Binding the helix and loop surface of an aldolase

Start with a tyrosine. It sits on a surface loop of the target, 2-dehydro-3-deoxyphosphogluconate aldolase from an actinomycete, with a lysine just before it, and it offers a binder both an aromatic ring and a polar hydroxyl. The enzyme is best known for splitting a sugar acid phosphate into pyruvate and glyceraldehyde 3-phosphate. All structures and effects described here are computed by a prediction model, not measured, and real binding may differ.

Target sequence: MASNNSEVSFDSGLVGIIRTKTADEARSAASALIAAGVDVIEFTTTTPAVFDLIEEFSSDTSNKYVHVGLGTAMTRAHVLSGKDAGAKFVISPHVSQEVIEATKQAGLISIPGVASPTEVADALRFGADMLKFFPASSLGPNYLKSVRDPFPGNTWMATGGISIDTVEEWVLAGVSGFGLGSPLLSGGLAEIPNRVAEFKRAIANAKAK
Starting binder, 74 residues: DEEENLFILRIDPDGDYVAYRLVDERFKEKFRAETEEEFIKKLEENGILTEEEIEEFRKKFKDGTGAYIIKARR

Here is the predicted structure of the unmutated complex.
Amino acid sequence: MASNNSEVSFDSGLVGIIRTKTADEARSAASALIAAGVDVIEFTTTTPAVFDLIEEFSSDTSNKYVHVGLGTAMTRAHVLSGKDAGAKFVISPHVSQEVIEATKQAGLISIPGVASPTEVADALRFGADMLKFFPASSLGPNYLKSVRDPFPGNTWMATGGISIDTVEEWVLAGVSGFGLGSPLLSGGLAEIPNRVAEFKRAIANAKAK
Amino acid sequence: DEEENLFILRIDPDGDYVAYRLVDERFKEKFRAETEEEFIKKLEENGILTEEEIEEFRKKFKDGTGAYIIKARR
């Protein structure tokens, strides 16, 4: 059985991205995503009290099936604070040798954002475990197919501007999962379960093809 | 608040049926059951679903979505 390998489990195919103006908004969003069945959540460094939030949700035993991580990591200090708070993975918008190496040295899963062959090559050389294709909607799934060709055997997450209508194209382009913020959150707490279900269904349908 | 009770209903990874209630802008577990029939009984006892609504609930859970939101009656 492969456990604690180099990847976060994407059973749902979703990472819920929580970037909010207040910590209370982040708690509300996280509680709703978890209740809706999202098992991977990321709190961004741009969210107030991010490390307190990570600690709160990662230490709560009712969340034993939820993987909590840090997003928008820019420095070694961010990575170390995330580790101390209980983060299991670190996501960055960019390729930073400092961030990727600090993440691996801390025993965490590294998921840097990439948009070009050079960035992919550098991310892999620095030790990235998974690749975040960002900003996905601006680059497009056909571009992803081309970028992936020289780099077989990697796991890809599409982030940025993903809509329900394009999920199939992304899955067929080789994406294993999606980082979703506003597509899940923008309609308010009451809409989250339906939006999660719609994305889960679209991903499952696309993967069955 | 008492007139508007929002619940998320789903099956967790252990196979348990769970009801989460919105309290102070956070969804918190209200109750759970190991079987669908036990869960439906709790939904009825708590006034969350009527008999007519239960059939729609069964359909949505068979869809495999795993989550269902409802505004409970008082």
């Amino acid at each position: 059985m492969a456990s604690n390998n180099s990847e976060v489990s994407f059973d749902s195919g979703l990472v819920g991205i929580i970037r909010t103006k207040t910590a209370d908004e982040a708690r509300s969003a996280a509680s709703a995503l978890i209740a809706a069945g999202v098992d991977v959540i990321e709190f961004t460094t741009t969210t107030p009290a991010v490390f307190d939030l990570i600690e709160e949700f990662s230490s709560d035993t009712s969340n034993k099936y939820v993987h909590v991580g840090l997003g928008t990591a820019m420095t070694r200090a961010h990575v170390l604070s995330g580790k101390d708070a209980g983060a299991k993975f670190v996501i960055s918008p960019h390729v930073s040798q400092e961030v990727i190496e600090a993440t691996k040295q801390a025993g965490l899963i590294s998921i840097p954002g990439v948009a070009s062959p050079t960035e992919v090559a550098d991310a892999l050389r620095f030790g990235a475990d998974m690749l975040k294709f960002f900003p996905a909607s601006s680059l497009g799934p056909n571009y992803l197919k081309s970028v992936r060709d020289p780099f077989p055997g990697n796991t890809w997450m599409a982030t940025g501007g993903i809509s329900i209508d394009t999920v199939e194209e992304w899955v067929l382009a080789g994406v294993s999962g999606f980082g979703l913020g506003s597509p899940l959150l923008s309609g308010g707490l009451a809409e989250i379960p339906n939006r999660v279900a719609e994305f889960k269904r679209a991903i499952a349908n696309a993967k069955a093809k | 608040d008492e007139e508007e009770n929002l619940f998320i209903l789903r099956i967790d990874p252990d196979g348990d049926y769970v009801a989460y209630r919105l309290v102070d802008e956070r969804f918190k577990e209200k109750f759970r059951a190991e079987t669908e029939e036990e869960f439906i009984k709790k939904l009825e006892e708590n006034g969350i679903l009527t008999e007519e609504e239960i059939e729609e609930f069964r359909k949505k859970f068979k869809d495999g979505t795993g989550a269902y939101i409802i505004k409970a009656r008082r």

That tyrosine is Tyr65 of the target, beside Lys64. Nearby, Ala32, Ala35 and Ala36 form a small, greasy helix surface, and Ala190 and Pro193 form another. Charged residues surround them: Asp24, Arg27, Glu56, Asp60 and Arg201. The starting binder meets this site mainly with its strands and the loops between them. Each mutant below is compared with the working design, meaning the best binder so far.

1. Q: Residue 67 of the binder lies in a loop near its last strand. What does the substitution Ala67Arg do?
A: The mutant ranks worse, and the working design stays as it is. Ala67 rests against the target's Ala36. With arginine the model settles on no clear placement, so no new contact can be read. A likely reason is size: a long, charged side chain replaces a tiny one facing a small, nonpolar residue.

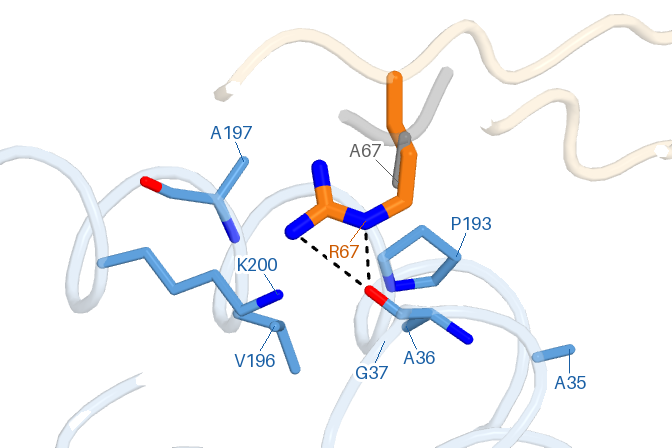
Close-up of Ala67Arg, with the old side chain in gray, the new one in orange, and target residues Ala35, Ala36, Gly37, Pro193, Val196, Ala197 and Lys200 in blue. The close-ups each come from a single predicted structure, whose polar contacts are dashed; the discussion ignores those that don't recur across predictions.

2. Q: Ile8 sits on the binder's first strand. How does Ile8Phe fare?
A: It is expected to be a far weaker binder, so isoleucine stays. Ile8 nestles against Ala35 and Pro193 of the target, and the phenylalanine version has no dependable pose to inspect. Phenylalanine is just as greasy but larger, so the space here is probably too tight for its ring.

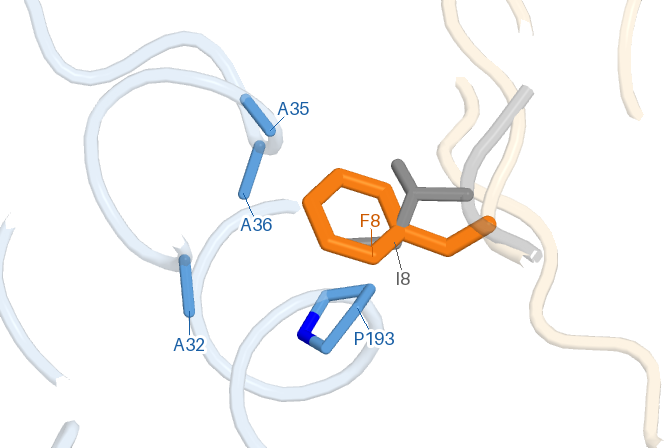
Close-up of Ile8Phe near target residues Ala32, Ala35, Ala36 and Pro193.

3. Q: On the binder's third strand, what follows from Phe27Leu?
A: A large predicted loss of affinity follows, and the substitution is dropped. Phe27 lies over the target's Ala32, while its backbone hydrogen-bonds to Ser31. The leucine mutant gives no reliable view of either contact. Leucine is greasy too, but smaller and not aromatic, which suggests that the broad, flat ring matters here.

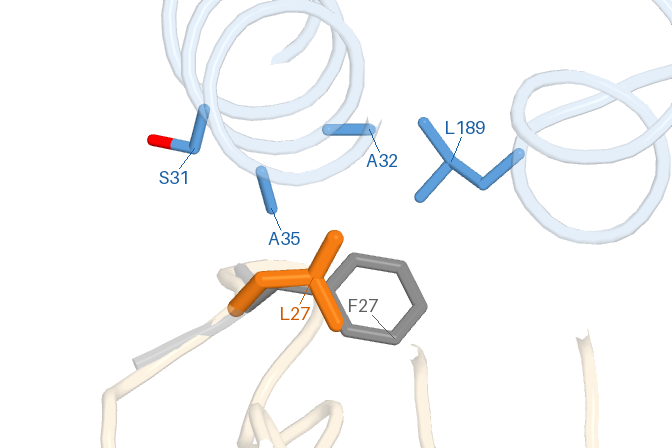
Close-up of Phe27Leu near target residues Ser31, Ala32, Ala35 and Leu189.

4. Q: Three substitutions now go in together: Tyr20Leu on the second strand, Glu25Trp in a loop, and Phe27Leu again. What is the result?
A: This mutant also ranks far worse, and the working design is unchanged. Before the change, Tyr20 touches the target's Ala35, the backbone of Glu25 hydrogen-bonds to Ser28, and Phe27 makes the contacts just described. None can be followed afterwards, because the predicted placement is uncertain. Phe27Leu alone already brings a large loss, so the trial says little about Tyr20Leu or Glu25Trp.

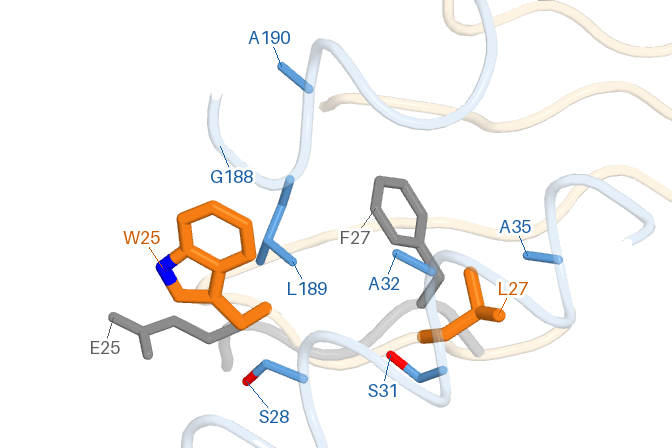
Close-up of Glu25Trp and Phe27Leu, laid onto the earlier design's pose, near target residues Ser28, Ser31, Ala32, Ala35, Gly188, Leu189 and Ala190.

5. Q: What if the loop residue is only shortened, as Glu25Asp?
A: Predicted affinity is about the same, and glutamate is kept. The backbone hydrogen bond to the target's Ser28 survives, the aspartate also touches Leu189, and the binder's Leu6 now reaches Ala190. Since the backbone makes the hydrogen bond, a shorter side chain with the same charge plausibly changes little.

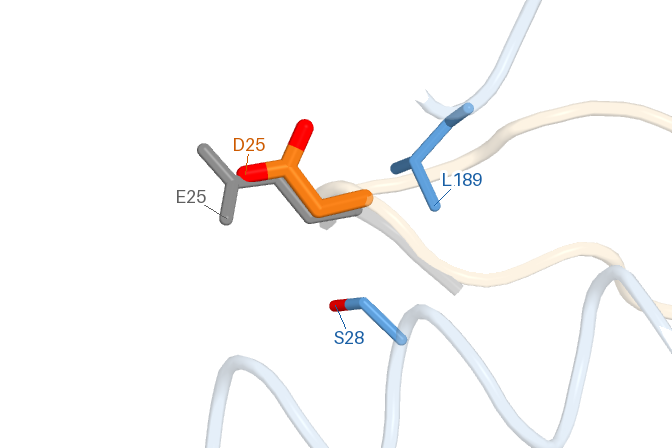
Close-up of Glu25Asp near target residues Ser28 and Leu189.

6. Q: Consider Phe27Met on the third strand, Asp63Glu in a loop and Ile69Val on the fourth strand, all at once. Where does this mutant land?
A: It ranks worse and is not carried forward. Met27 keeps the backbone hydrogen bond to Ser31 and touches Ser31, Ala32 and Ala35, more of the target than Phe27 did. Elsewhere, Glu63 loses the salt bridge that Asp63 makes with Arg201, and Val69 still meets Pro193 but no longer Ala190. Leu6 gains contact with Ala190. Those losses may contribute, but the trial cannot divide the blame among the three substitutions.

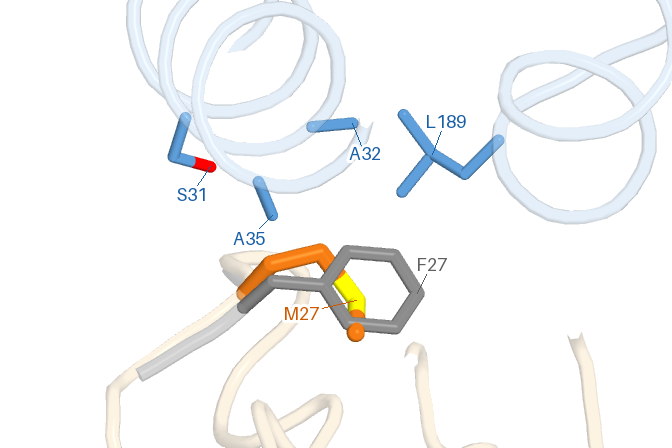
Close-up of Phe27Met near target residues Ser31, Ala32, Ala35 and Leu189.

7. Q: At the same strand position, what does Ile69Ser do by itself?
A: It is expected to enhance affinity, and the mutant becomes the new working design. Ile69 lies against the target's Ala190 and Pro193. Ser69 keeps both neighbors, and its side chain adds a hydrogen bond to the backbone of Ala190. Leu6 now touches Ala190, Ile8 touches Ala32, and Arg10 touches Ala36, while the hydrogen bond from the backbone of Glu25 to Ser28 is lost. The likely advantage is that a small, polar side chain can satisfy the backbone that isoleucine cannot.

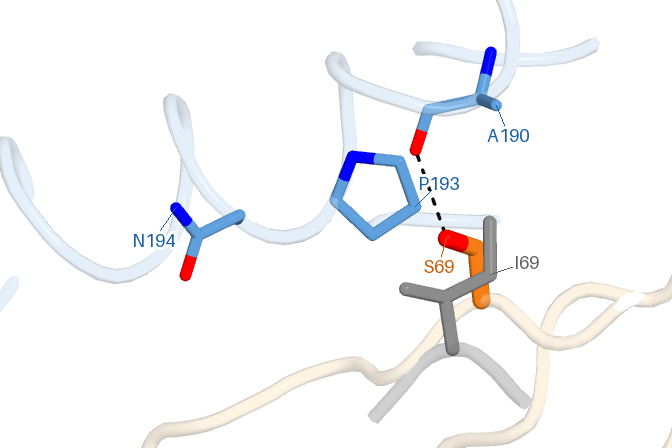
Close-up of Ile69Ser near target residues Ala190, Pro193 and Asn194.

8. Q: Arg10 is on the first strand. With serine now at 69, what does Arg10Asn do?
A: The mutant ranks better and is carried forward. In the working design Arg10 lies along the target's Ala36 and Gly37. Asn10 instead uses its side chain to hydrogen-bond to the backbone of Ala35 and Ala36. A short, uncharged, polar side chain probably suits this stretch better than a long, charged one.

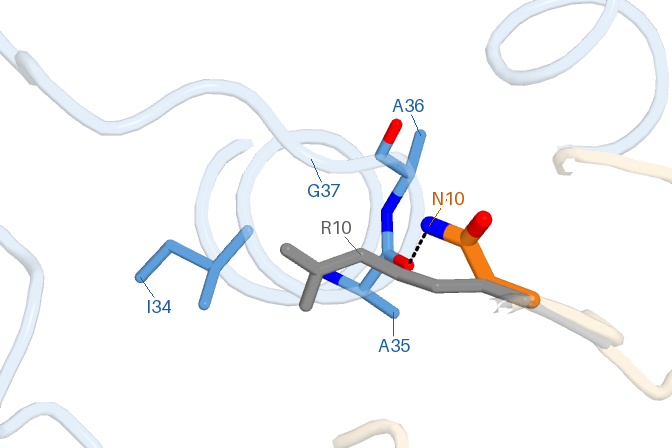
Close-up of Arg10Asn near target residues Ile34, Ala35, Ala36 and Gly37.

9. Q: Near the start of that strand, how does Leu6Pro compare?
A: It is expected to reduce affinity, so leucine remains. Leu6 covers the target's Leu189 and Ala190; Pro6 keeps only Ala190, and Ser69 loses its contact with Ala190. Proline's rigid ring often sits badly in a strand, which may be part of the cost.

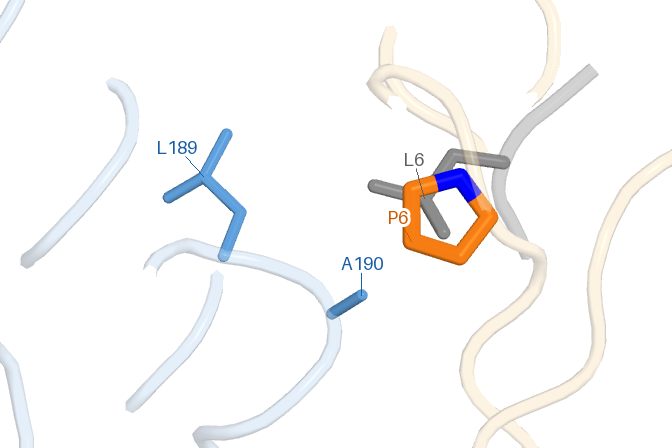
Close-up of Leu6Pro near target residues Leu189 and Ala190.

10. Q: Back to the tyrosine of the opening. Asp14, in a binder loop, faces it; what happens with Asp14Met?
A: The two designs are predicted to bind about equally well, and aspartate stays. Asp14 forms a salt bridge with the target's Lys64 and both touches and hydrogen-bonds to Tyr65. Met14 only grazes Tyr65. It cannot replace the charge or the hydrogen bond, yet the ranking hardly moves, so these contacts seem to add little to the predicted strength.

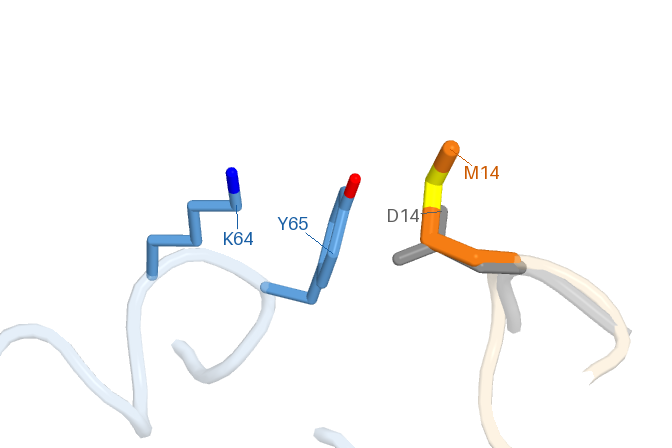
Close-up of Asp14Met near target residues Lys64 and Tyr65.

11. Q: Glu2Lys in a loop, Asp16Asn on the second strand and Lys59Glu on the second helix go in together. What does the model make of them?
A: This mutant is expected to be a stronger binder, and all three substitutions are kept. None of these residues has a steady contact with the target, before or after. Elsewhere, Thr65 of the binder gains a hydrogen bond to Arg201, while Asp14 no longer rests against Tyr65. The contacts do not clearly explain the improvement, and no single substitution can be credited.

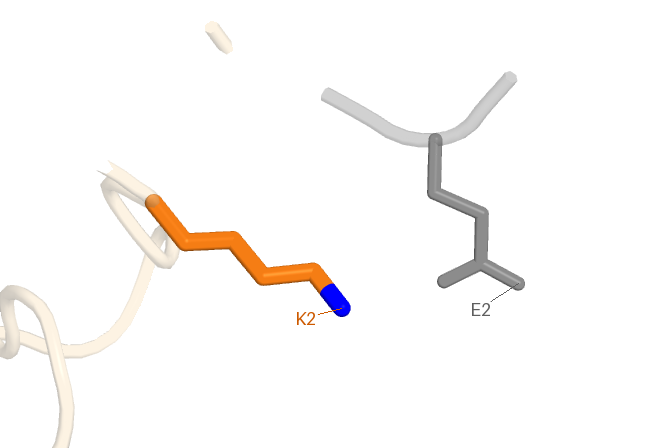
Close-up of Glu2Lys, with the old binder laid onto the new pose and no target residue near enough to draw.

12. Q: Next come Val23Glu on the second strand, Glu25Asp in the loop, and Ser69Ile, which restores the original residue. Does the ranking move?
A: It does, for the worse, and the working design stands. Ile69 still touches Ala190 and Pro193 but lacks serine's hydrogen bond to the backbone of Ala190. Asp25 keeps its backbone hydrogen bond to Ser28 but loses Arg27 and sits near the like-charged Asp24. Residue 23 has no steady contact either way. Leu6 loses Ala190, and Asp14 regains Tyr65. Undoing serine fits the earlier gain at 69, but the trial does not isolate it.

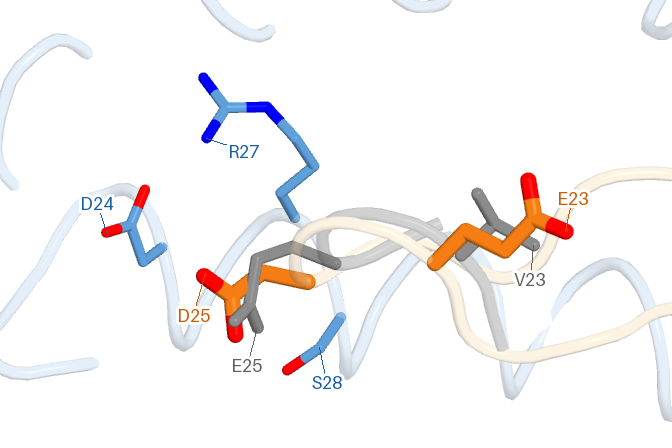
Close-up of Glu25Asp and Val23Glu near target residues Asp24, Arg27 and Ser28.

13. Q: What becomes of a mutant with Leu6Trp on the first strand, Phe27Leu on the third and Thr65Tyr in a loop?
A: It ranks far worse, and none of the three is kept. The working design has Leu6 against Ala190, Phe27 against Ser31 and Ala32 with its backbone hydrogen bond to Ser31, and Thr65 hydrogen-bonded to Arg201. The mutant has no trustworthy pose in which to look for them. Phe27Leu was very costly alone in the starting design, so the two bulky aromatic substitutions cannot be judged here.

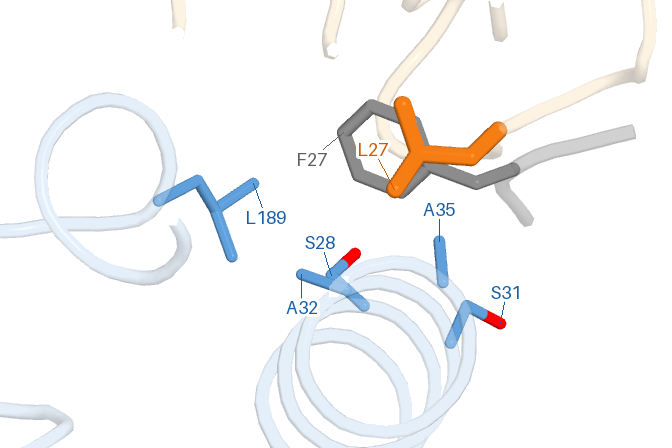
Close-up of Phe27Leu near target residues Ser28, Ser31, Ala32, Ala35 and Leu189.

14. Q: At that loop position, what does the smaller change Thr65Ser do?
A: Nothing much: predicted affinity is roughly level, and threonine stays. Thr65 hydrogen-bonds to the target's Arg201, whereas Ser65 just brushes Ala197 and Arg201. Arg26 of the binder also loses its contact with Phe57 and its salt bridge with Asp60. Why these losses cost so little is not evident from the contacts.

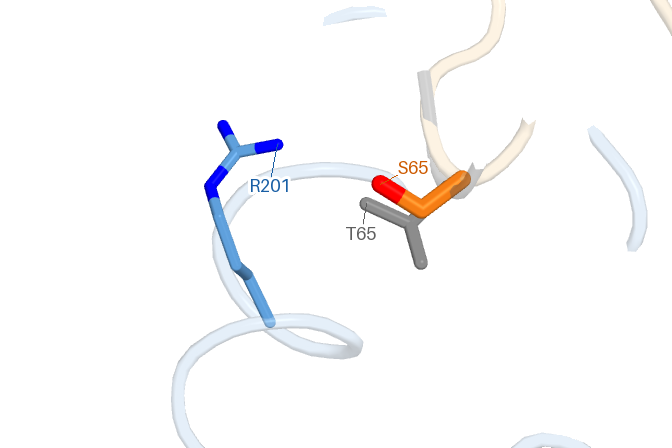
Close-up of Thr65Ser near target residue Arg201.

15. Q: Ile70 follows Ser69 on the fourth strand. What is the effect of Ile70Val?
A: The mutant ranks about level with the working design, which is retained. Neither side chain has a steady contact with the target. Both are greasy and similar in shape, so a small effect is unsurprising.

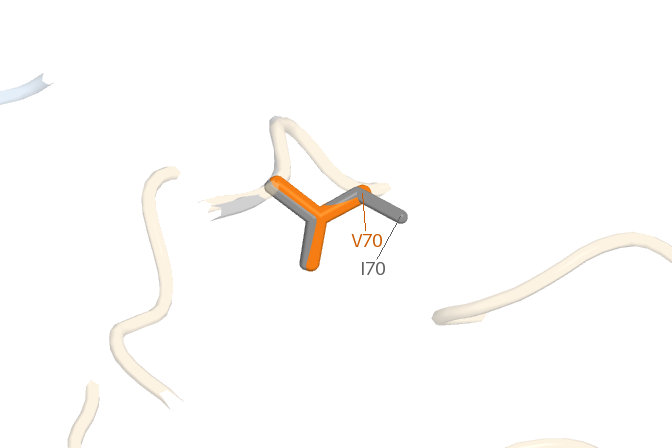
Close-up of Ile70Val, with no target residue near enough to draw.

16. Q: Finally for the loop at residue 25, what if its charge is removed, as in Glu25Leu?
A: Predicted binding is essentially unchanged, and glutamate is kept. Glu25 touches Asp24 and Arg27 of the target; Leu25 touches Asp24 and Ser28. The hydrogen bond between the two backbones at Ser28 is present in both, which may be why the side chain matters little.

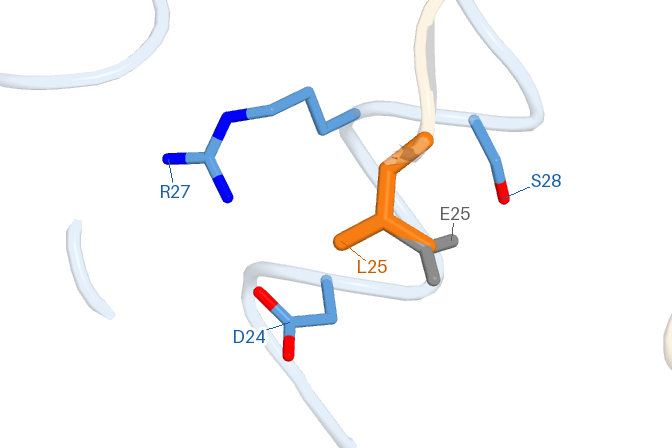
Close-up of Glu25Leu near target residues Asp24, Arg27 and Ser28.

The best design therefore carries five substitutions: Glu2Lys, Arg10Asn, Asp16Asn, Lys59Glu and Ile69Ser. It ranks far better than the starting binder, and its interface is predicted with confidence.

Final binder: DKEENLFILNIDPDGNYVAYRLVDERFKEKFRAETEEEFIKKLEENGILTEEEIEEFREKFKDGTGAYSIKARR

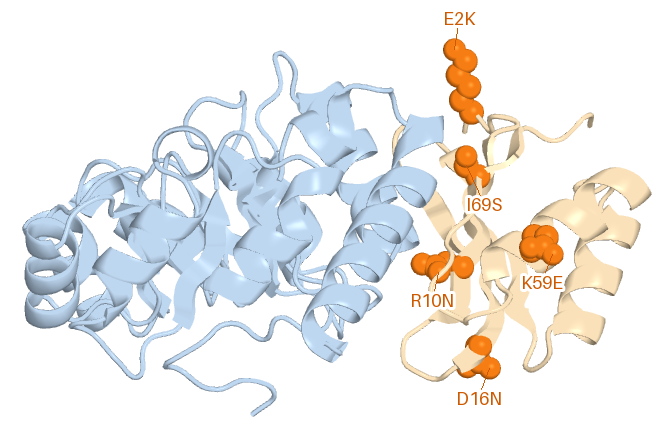
The whole final complex, with the target in pale blue, the binder in pale orange, and the side chains that differ from the start as orange spheres.

What does this target want from a binder? The predictions favor close-fitting, greasy side chains over its alanine-rich helix surface. Phenylalanine at 27 is the clearest case: leucine alone is far worse, and methionine does no better within a losing combination. At 8, isoleucine is favored over the larger phenylalanine; at 6, leucine over proline; and at 67, small alanine over arginine.

Beside those greasy patches, the predictions favor short, polar side chains that can hydrogen-bond to the target's backbone: asparagine at 10, near Ala35 and Ala36, and serine at 69, near Ala190.

Other positions look forgiving. Residue 25 tolerates aspartate or leucine with little change, while its backbone stays bonded to Ser28. Asp14 beside Tyr65 and Thr65 beside Arg201 make polar contacts whose loss barely shifts the ranking. Asp63 also pairs with Arg201, but its replacement was tried only alongside others, so its worth stays open. So do the separate roles of residues 2, 16 and 59, which help as a group without touching the target. What the predictions advise against is extra bulk at 8, a long charged side chain at 67, and the loss of the aromatic ring at 27.